# Design review: a minibinder against an AsnC family transcriptional regulator

The starting design is an 82-residue helical minibinder that lays its second helix against an AsnC family transcriptional regulator from the Brucella/Ochrobactrum group. Every structure and binding effect described here comes from computation, with no experimental measurement.

Target sequence: MKPVFLQLQCTPGKTYEVADTLFQREIVSELYSTSGEFDLLAKIYIAEDQDIGKFIAKNVLDIPHIVRSLTTLTFTAF

Starting design: SPNVAELEEYLGELKEYAEDNEEIKQHYQVQEAQYDRDVNMLNAAKAAGDTKAIKSAEEDLQEDIGIVAQAIERAKVIVRNQ

Computed backbone of the complex, before any changes:
Amino acid sequence: MKPVFLQLQCTPGKTYEVADTLFQREIVSELYSTSGEFDLLAKIYIAEDQDIGKFIAKNVLDIPHIVRSLTTLTFTAF
Amino acid sequence: SPNVAELEEYLGELKEYAEDNEEIKQHYQVQEAQYDRDVNMLNAAKAAGDTKAIKSAEEDLQEDIGIVAQAIERAKVIVRNQ
């Protein structure tokens, strides 16, 4: 099982609402508010036999107020 | 939308490389889901007549095209070195 990192840009004023929903769904191992172009950085563990794109679409991207998302895959832990 | 057609063409190309490489397959899975979301947002914006949302969705599709094109170039390197 390896982490996937997800950055989310939220509708202005809705970041905490999005973060609360992510927390209540119990799908993130770590969740941070961030500076810059994105508002949230999430660390998510996805089982290796799951389709990463479908997991994120089903469990994250149906949350209201997400404007844009960026997924960063990981392959090797050092 | 010409952006949608171009992105679909690039995704098809990436999928061909993905059949034989797990790393490329994961790139494809991520970008296929991003494509689905951005096309749905474009269609919803068009249905609502929301010109600002249409422009935003088209810009997201352009970003998607760039990301998939880069993934294809990476895939070509991986296959060439196998």

Along binder helix 2, Glu23 rests on target Phe75, His27 on target Leu73 and Gln26 on target Ile52, while Val30 sits among target Ile52, Thr71 and Leu73. Binder Gln29 touches target Asp51 and hydrogen-bonds to the backbone of Ile52. Binder Glu32 lies near the similarly charged Asp51, and Ala33 faces target Gly53. Further along, binder Gln34 hydrogen-bonds to target Ser69, and Arg37 leans on target Leu61 while bonding to the backbone of Ile66. Binder helix 3 contributes a salt bridge from Glu63 to target Arg68. Each trial is built on and compared with the best design so far, called the template.

1. Gln26Tyr and Gln34Ser together sharply reduce predicted binding. In the template, Gln26 touches target Ile52 and Gln34 hydrogen-bonds to target Ser69, but the variant cannot be placed reliably on the target. A bulky ring may fit poorly at position 26, or serine may be too short to reach from position 34. The trial does not separate these possibilities.

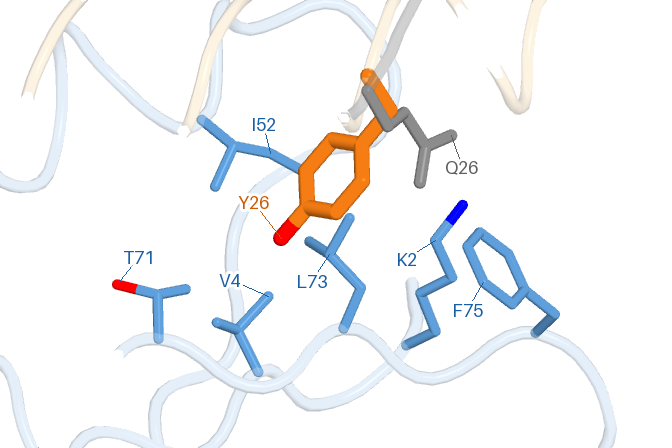
Gln26Tyr overlaid on the template's pose near target Lys2, Ile52 and Leu73, with the old side chain gray, the new one orange and target residues blue. Here and below, any dashes link polar atoms that lie close in one sampled model; the text follows the consensus of the predictions, so the two can differ.

2. With Glu23Ala, Ala33Lys and Asp60Val, the design is far less likely to bind, by the model. The original residues touch target Phe75, Gly53 and, marginally, Arg68, respectively, and no dependable pose emerges for the variant. Alanine against glycine usually means a close approach, so lysine may simply lack room, although removing either acidic side chain could also matter.

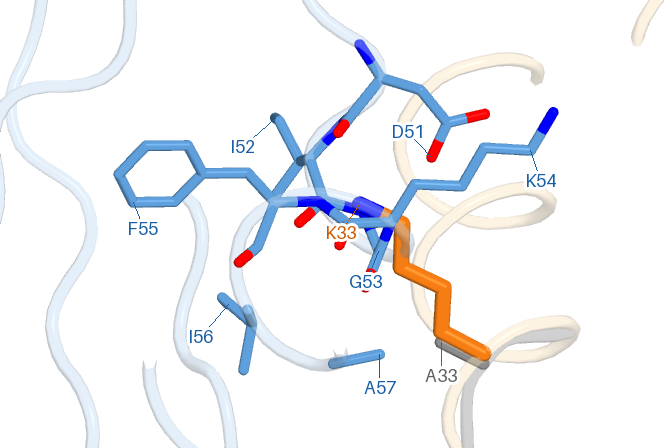
Ala33Lys overlaid on the template's pose, beside the target stretch from Asp51 to Ala57.

3. Gln29Asn makes the modelled interface deteriorate severely. Glutamine lies against target Asp51 and hydrogen-bonds to the backbone of Ile52, whereas with asparagine the binder's placement becomes uncertain. The edit keeps the amide and removes one methylene, which suggests that reach matters here, at least in this template.

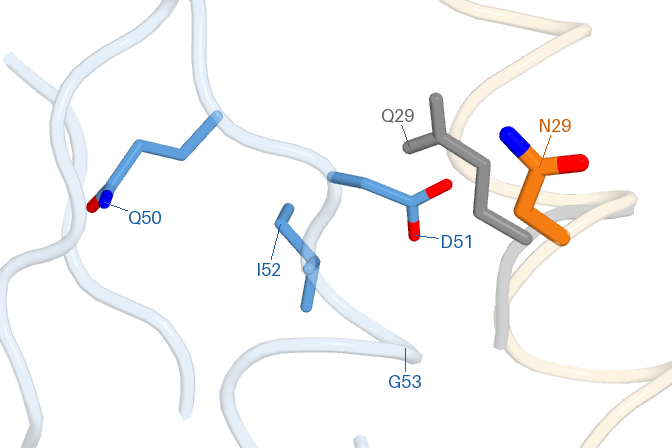
Gln29Asn beside target Gln50, Asp51, Ile52 and Gly53.

4. Gln34Ile greatly reduces predicted binding. Isoleucine's side chain cannot reproduce the hydrogen bond from glutamine to target Ser69, and the model settles on no convincing arrangement for the complex. A branched hydrocarbon is probably a poor substitute for a flexible polar group facing this target strand.

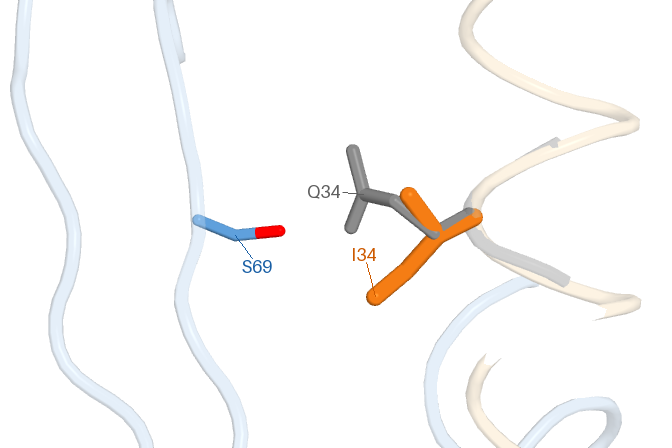
Gln34Ile overlaid on the template's pose, next to target Ser69.

5. Ser56Gln paired with Glu63Arg improves the modelled interface by a wide margin, and the variant becomes the template. Ser56 has no consistent partner, whereas Gln56 lies against target Arg68. Arg63 gives up the salt bridge to Arg68, placing a positive charge near it, but gains packing on target Leu70. Binder Gln34 exchanges its earlier bond to Ser69 for hydrogen bonds to the target backbone at Ser69 and Thr71, and also touches Leu70. This closer engagement of the strand plausibly outweighs both the charge repulsion and the loss of binder Gln29's bond to target Ile52, though neither edit can be credited alone.

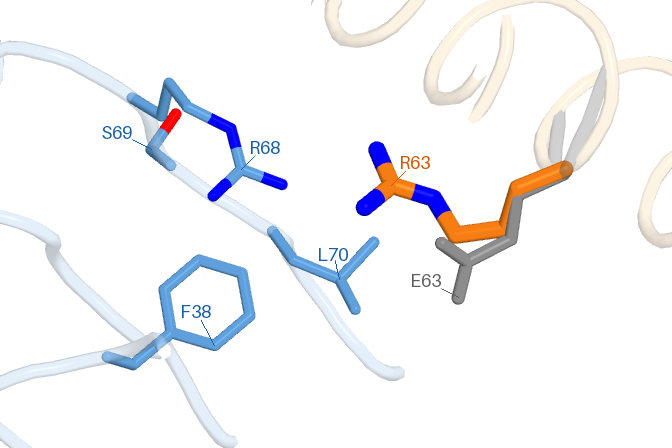
Glu63Arg near target Phe38, Arg68, Ser69 and Leu70, with the earlier binder overlaid on the new pose.

6. Asp60Glu leaves the design much less likely to bind, by the model. In the template, Asp60 forms a salt bridge with target Arg68, and glutamate keeps it and adds packing. However, binder Gln34 loses its backbone hydrogen bonds and its contact with target Leu70. Binder Gln29 regains its bond to target Ile52, and Glu32 comes close to target Asp51. The longer side chain appears to nudge the binder back toward its starting position, so a preserved salt bridge can conceal costs elsewhere.

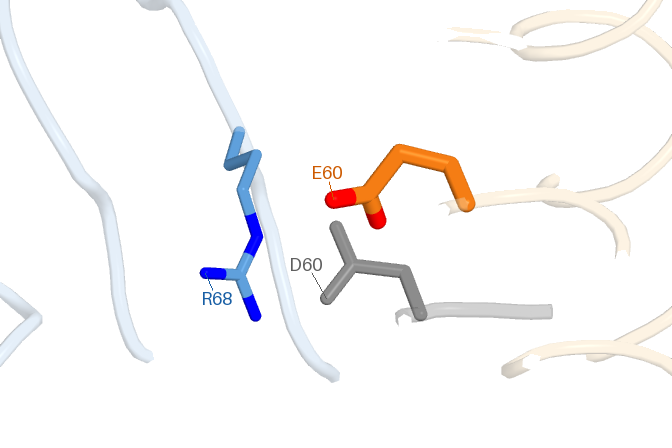
Asp60Glu next to target Arg68.

7. With Glu23Ile, predicted binding is reduced. Both side chains rest on target Phe75, but binder Gln26 loses contact with target Ile52. Although isoleucine seems a natural partner for an aromatic ring, it gains no new contact. A longer, polar side chain may be better suited to this end of the target chain.

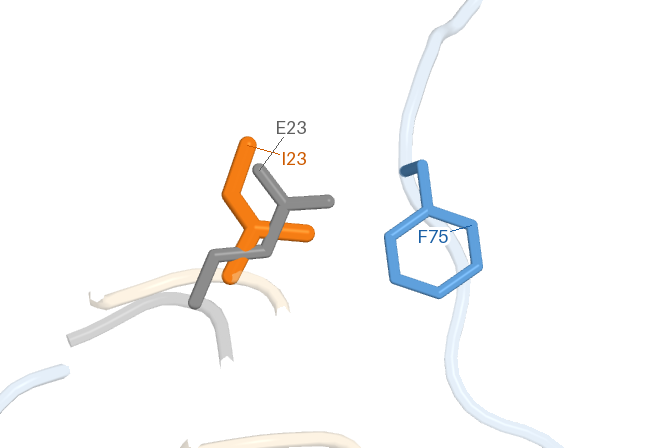
Glu23Ile against target Phe75.

8. Arg37Phe greatly improves predicted binding and is carried into the template. Where arginine touches only target Leu61, phenylalanine nestles among Leu61, Ile66, Val67, Arg68 and Ser69. Elsewhere, binder Met41 meets target Val67, and binder Gln29 and Arg63 gain hydrogen bonds to the target backbone at Ile52 and Ser69, respectively. The ring probably fills a largely nonpolar recess between the target's helix and strand, without the cost of burying a charge.

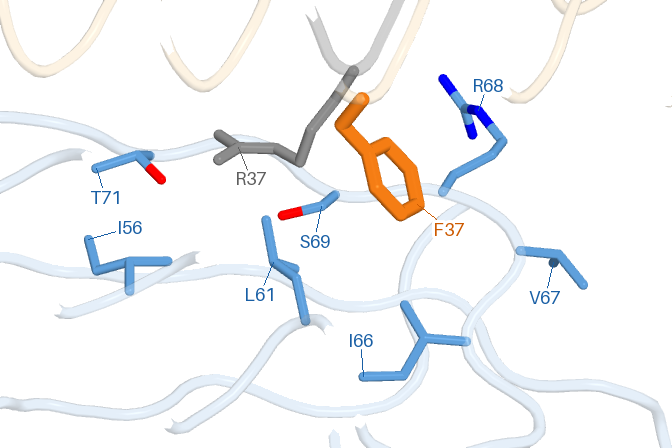
Arg37Phe among target Ile56, Leu61, Ile66, Val67, Arg68 and Ser69.

9. After Arg74Asn, predicted binding is essentially unchanged, and the template is kept. Arg74 lies against target Phe75, while the shorter asparagine makes no persistent contact with the target. That packing therefore seems to contribute little, even though it is part of the interface.

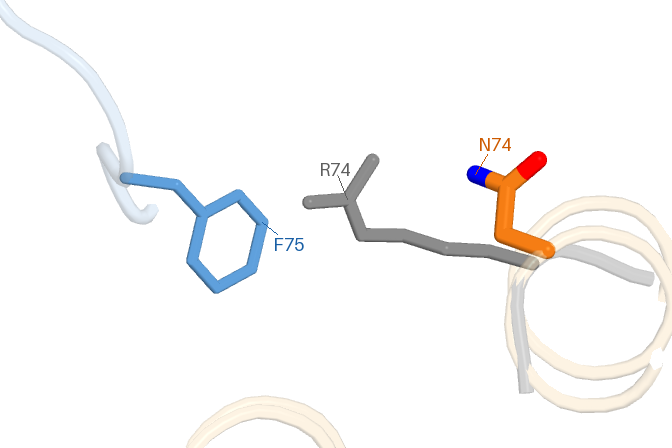
Arg74Asn near target Phe75.

10. Phe37Tyr causes the modelled interface to deteriorate. Tyrosine still touches target Leu61, Arg68 and Ser69 but loses Ile66 and Val67. The contacts that binder Gln29, Met41 and Arg63 gain in trial 8 also disappear. Since the only chemical difference is a hydroxyl, the recess probably lacks either the space or a hydrogen-bonding partner for it.

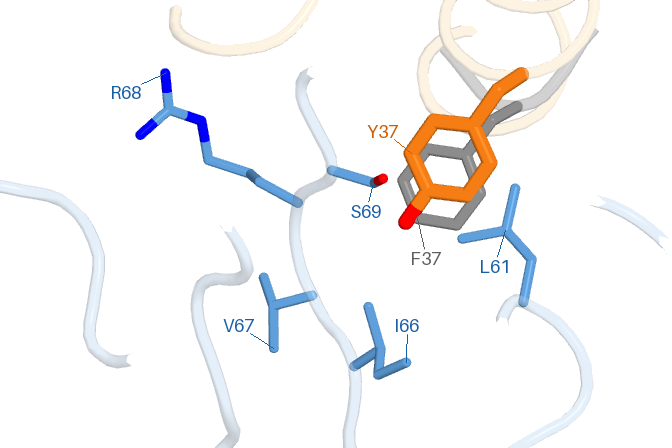
Phe37Tyr with target Leu61 and the stretch from Ile66 to Ser69.

11. Gln56Asp, Glu59Ala and Ala71Ile make the design more likely to bind, by the model, and all three enter the template. Asp56 keeps the packing on target Arg68 and adds a salt bridge. Positions 59 and 71 have no regular target contact beforehand; Ala59 now grazes Arg68, and Ile71 reaches target Phe75. Binder Glu23 gains hydrogen bonds to the backbone and side chain of target Thr76, and His27 bonds to the backbone of target Thr74. The charge of binder Arg63 also no longer sits close to Arg68. Better charge pairing and firmer packing around Phe75 may both help, but their shares are unresolved.

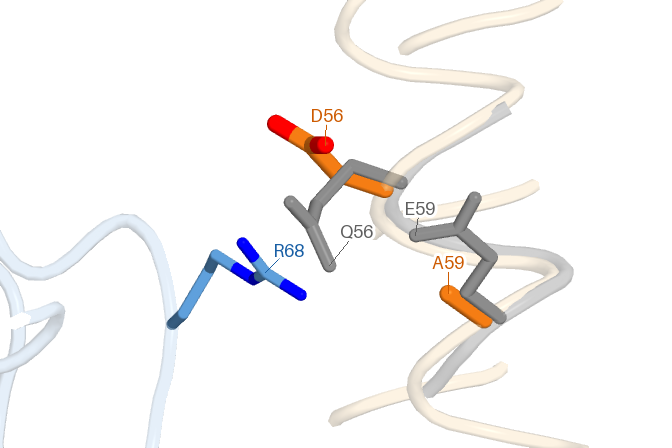
Gln56Asp and Glu59Ala beside target Arg68.

12. Combining Glu23Tyr with Arg74Glu reduces predicted binding. In this template, Glu23 forms a salt bridge with target Lys2, hydrogen-bonds to Thr76 and touches Phe75 and Thr76. Tyrosine engages only Phe75, through packing and a backbone hydrogen bond. Glu74 still touches that ring, but binder Ile71 and Ile78 lose it, and His27 loses its packing on target Thr74. Given the tolerance at position 74 in trial 9, the loss of Glu23's polar contacts is the likelier cause, although the charge reversal is not tested alone.

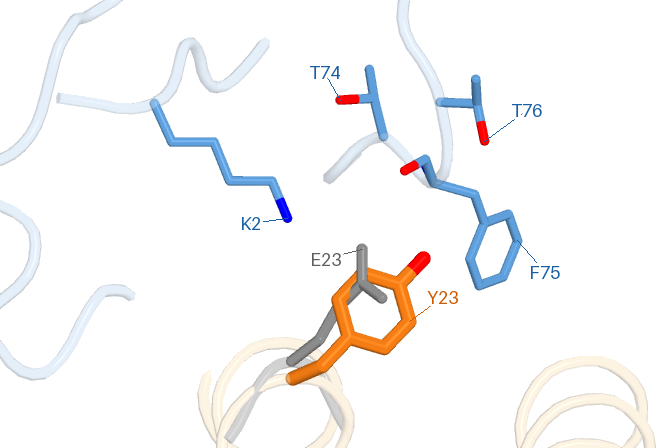
Glu23Tyr with target Lys2, Thr74, Phe75 and Thr76.

13. With Gln34Phe and Arg63Trp, the modelled interface deteriorates sharply. Phe34 spreads over target Leu6, Ile56, Leu61, Ser69, Leu70 and Thr71 but cannot make glutamine's backbone hydrogen bonds. Trp63 keeps the contact with target Leu70 and bonds to the backbone at Thr71 instead of Ser69. Binder Val30 trades target Leu73 for Ile56, Asp60 gains packing on target Arg68 and Leu70, and Ile78 leaves target Phe75. The added packing apparently cannot replace well-placed hydrogen bonds along the strand. This reading agrees with trial 4, though tryptophan may share the blame.

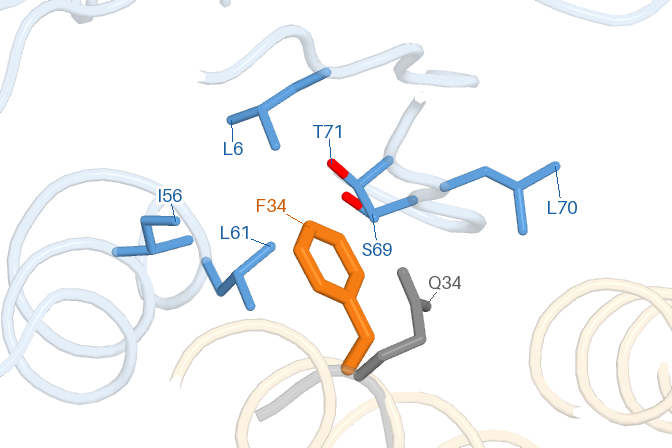
Gln34Phe among target Leu6, Ile56, Leu61, Ser69, Leu70 and Thr71.

14. Val30Ala, Asp56Gln and Arg74Ile yield a design that is less likely to bind, by the model. Alanine keeps target Leu73 but falls short of Ile52 and Thr71. Gln56 touches target Arg68 without a salt bridge, and binder Arg63 again lies close to that like charge. Ile74 preserves contact with target Phe75, while binder Ile78 loses it. Thinner central packing and poorer charge pairing are both plausible causes.

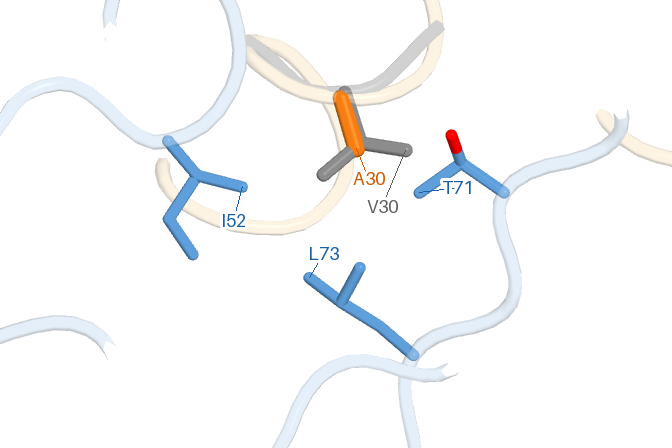
Val30Ala facing target Ile52, Thr71 and Leu73.

15. Ile71Leu leaves predicted binding about the same, so the template retains isoleucine. Both isomers rest against target Phe75, and no other contact changes. The position seems to accept a nonpolar side chain of this size with either pattern of branching.

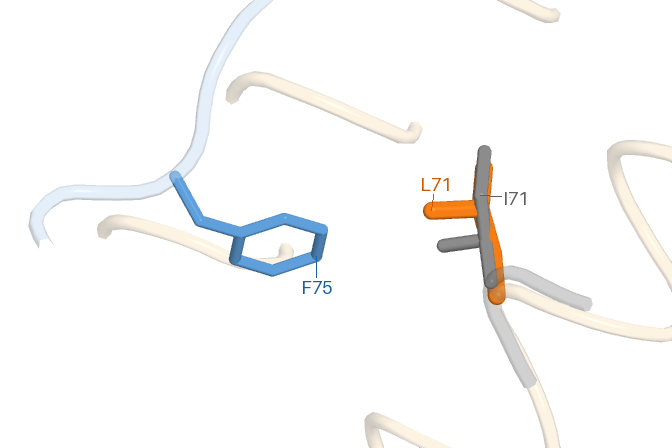
Ile71Leu next to target Phe75.

16. When Met41Lys, Asp56Gln and Arg63Asn are made together, predicted binding is reduced. Lys41 replaces packing on target Val67 with a hydrogen bond to its backbone, and Gln56 forfeits the salt bridge to target Arg68. Asn63 only brushes target Leu70 and loses the backbone bond to Ser69. Binder Phe37 also slips away from target Ile66 and Val67. Asp56Gln is shared with trial 14, which is consistent with a useful salt bridge, but neither trial isolates it.

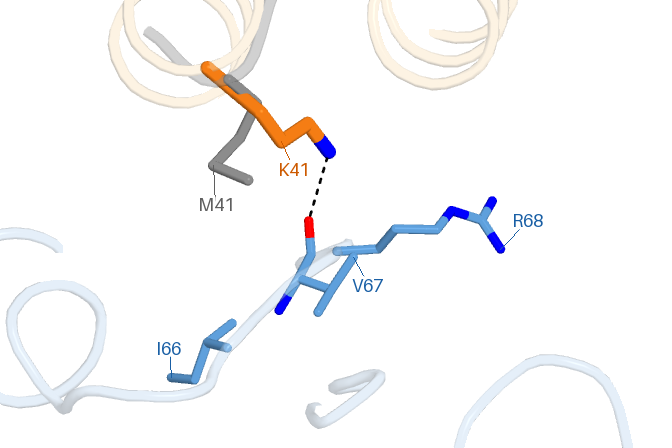
Met41Lys beside target Ile66, Val67 and Arg68.

The best design overall is the template from trial 11. It differs from the start by Arg37Phe, Ser56Asp, Glu59Ala, Glu63Arg and Ala71Ile. Its predicted binding is greatly improved, and its interface is modelled with confidence.

Final design: SPNVAELEEYLGELKEYAEDNEEIKQHYQVQEAQYDFDVNMLNAAKAAGDTKAIKDAEADLQRDIGIVAQIIERAKVIVRNQ

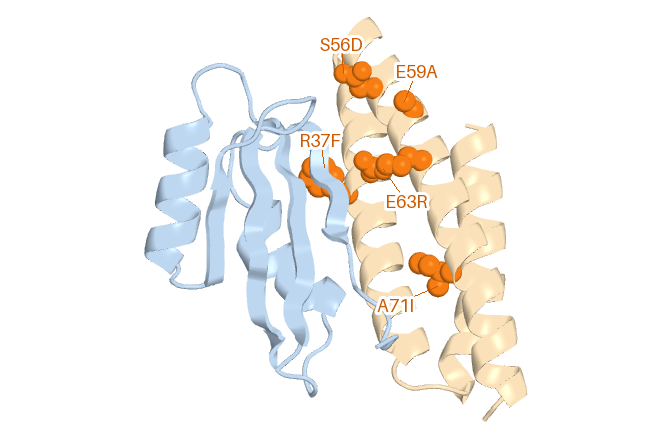
The final complex, with the target pale blue, the binder pale orange and the side chains that differ from the start shown as orange spheres.

The predictions favor a binder that hydrogen-bonds to the target backbone at Ser69 and Thr71 and surrounds those bonds with fitted nonpolar contacts. On binder helix 2, that means glutamine at 34 for the strand, phenylalanine at 37 for the recess by target Leu61 and Ile66, and glutamine at 29 to reach the backbone of target Ile52. Glutamate is preferred at 23, where it meets target Lys2 and Thr76. Combined edits give more tentative support to valine at 30, a small residue at 33 and methionine at 41.

On binder helix 3, the favored arrangement places aspartates at 56 and 60 around target Arg68, arginine at 63 along target Ser69 and Leu70, and isoleucine or leucine at 71 against target Phe75. Position 74 appears less demanding. The predictions argue against a hydrophobic replacement at 23 or 34, a hydroxyl on the ring at 37, a shorter amide at 29 and a longer acid at 60.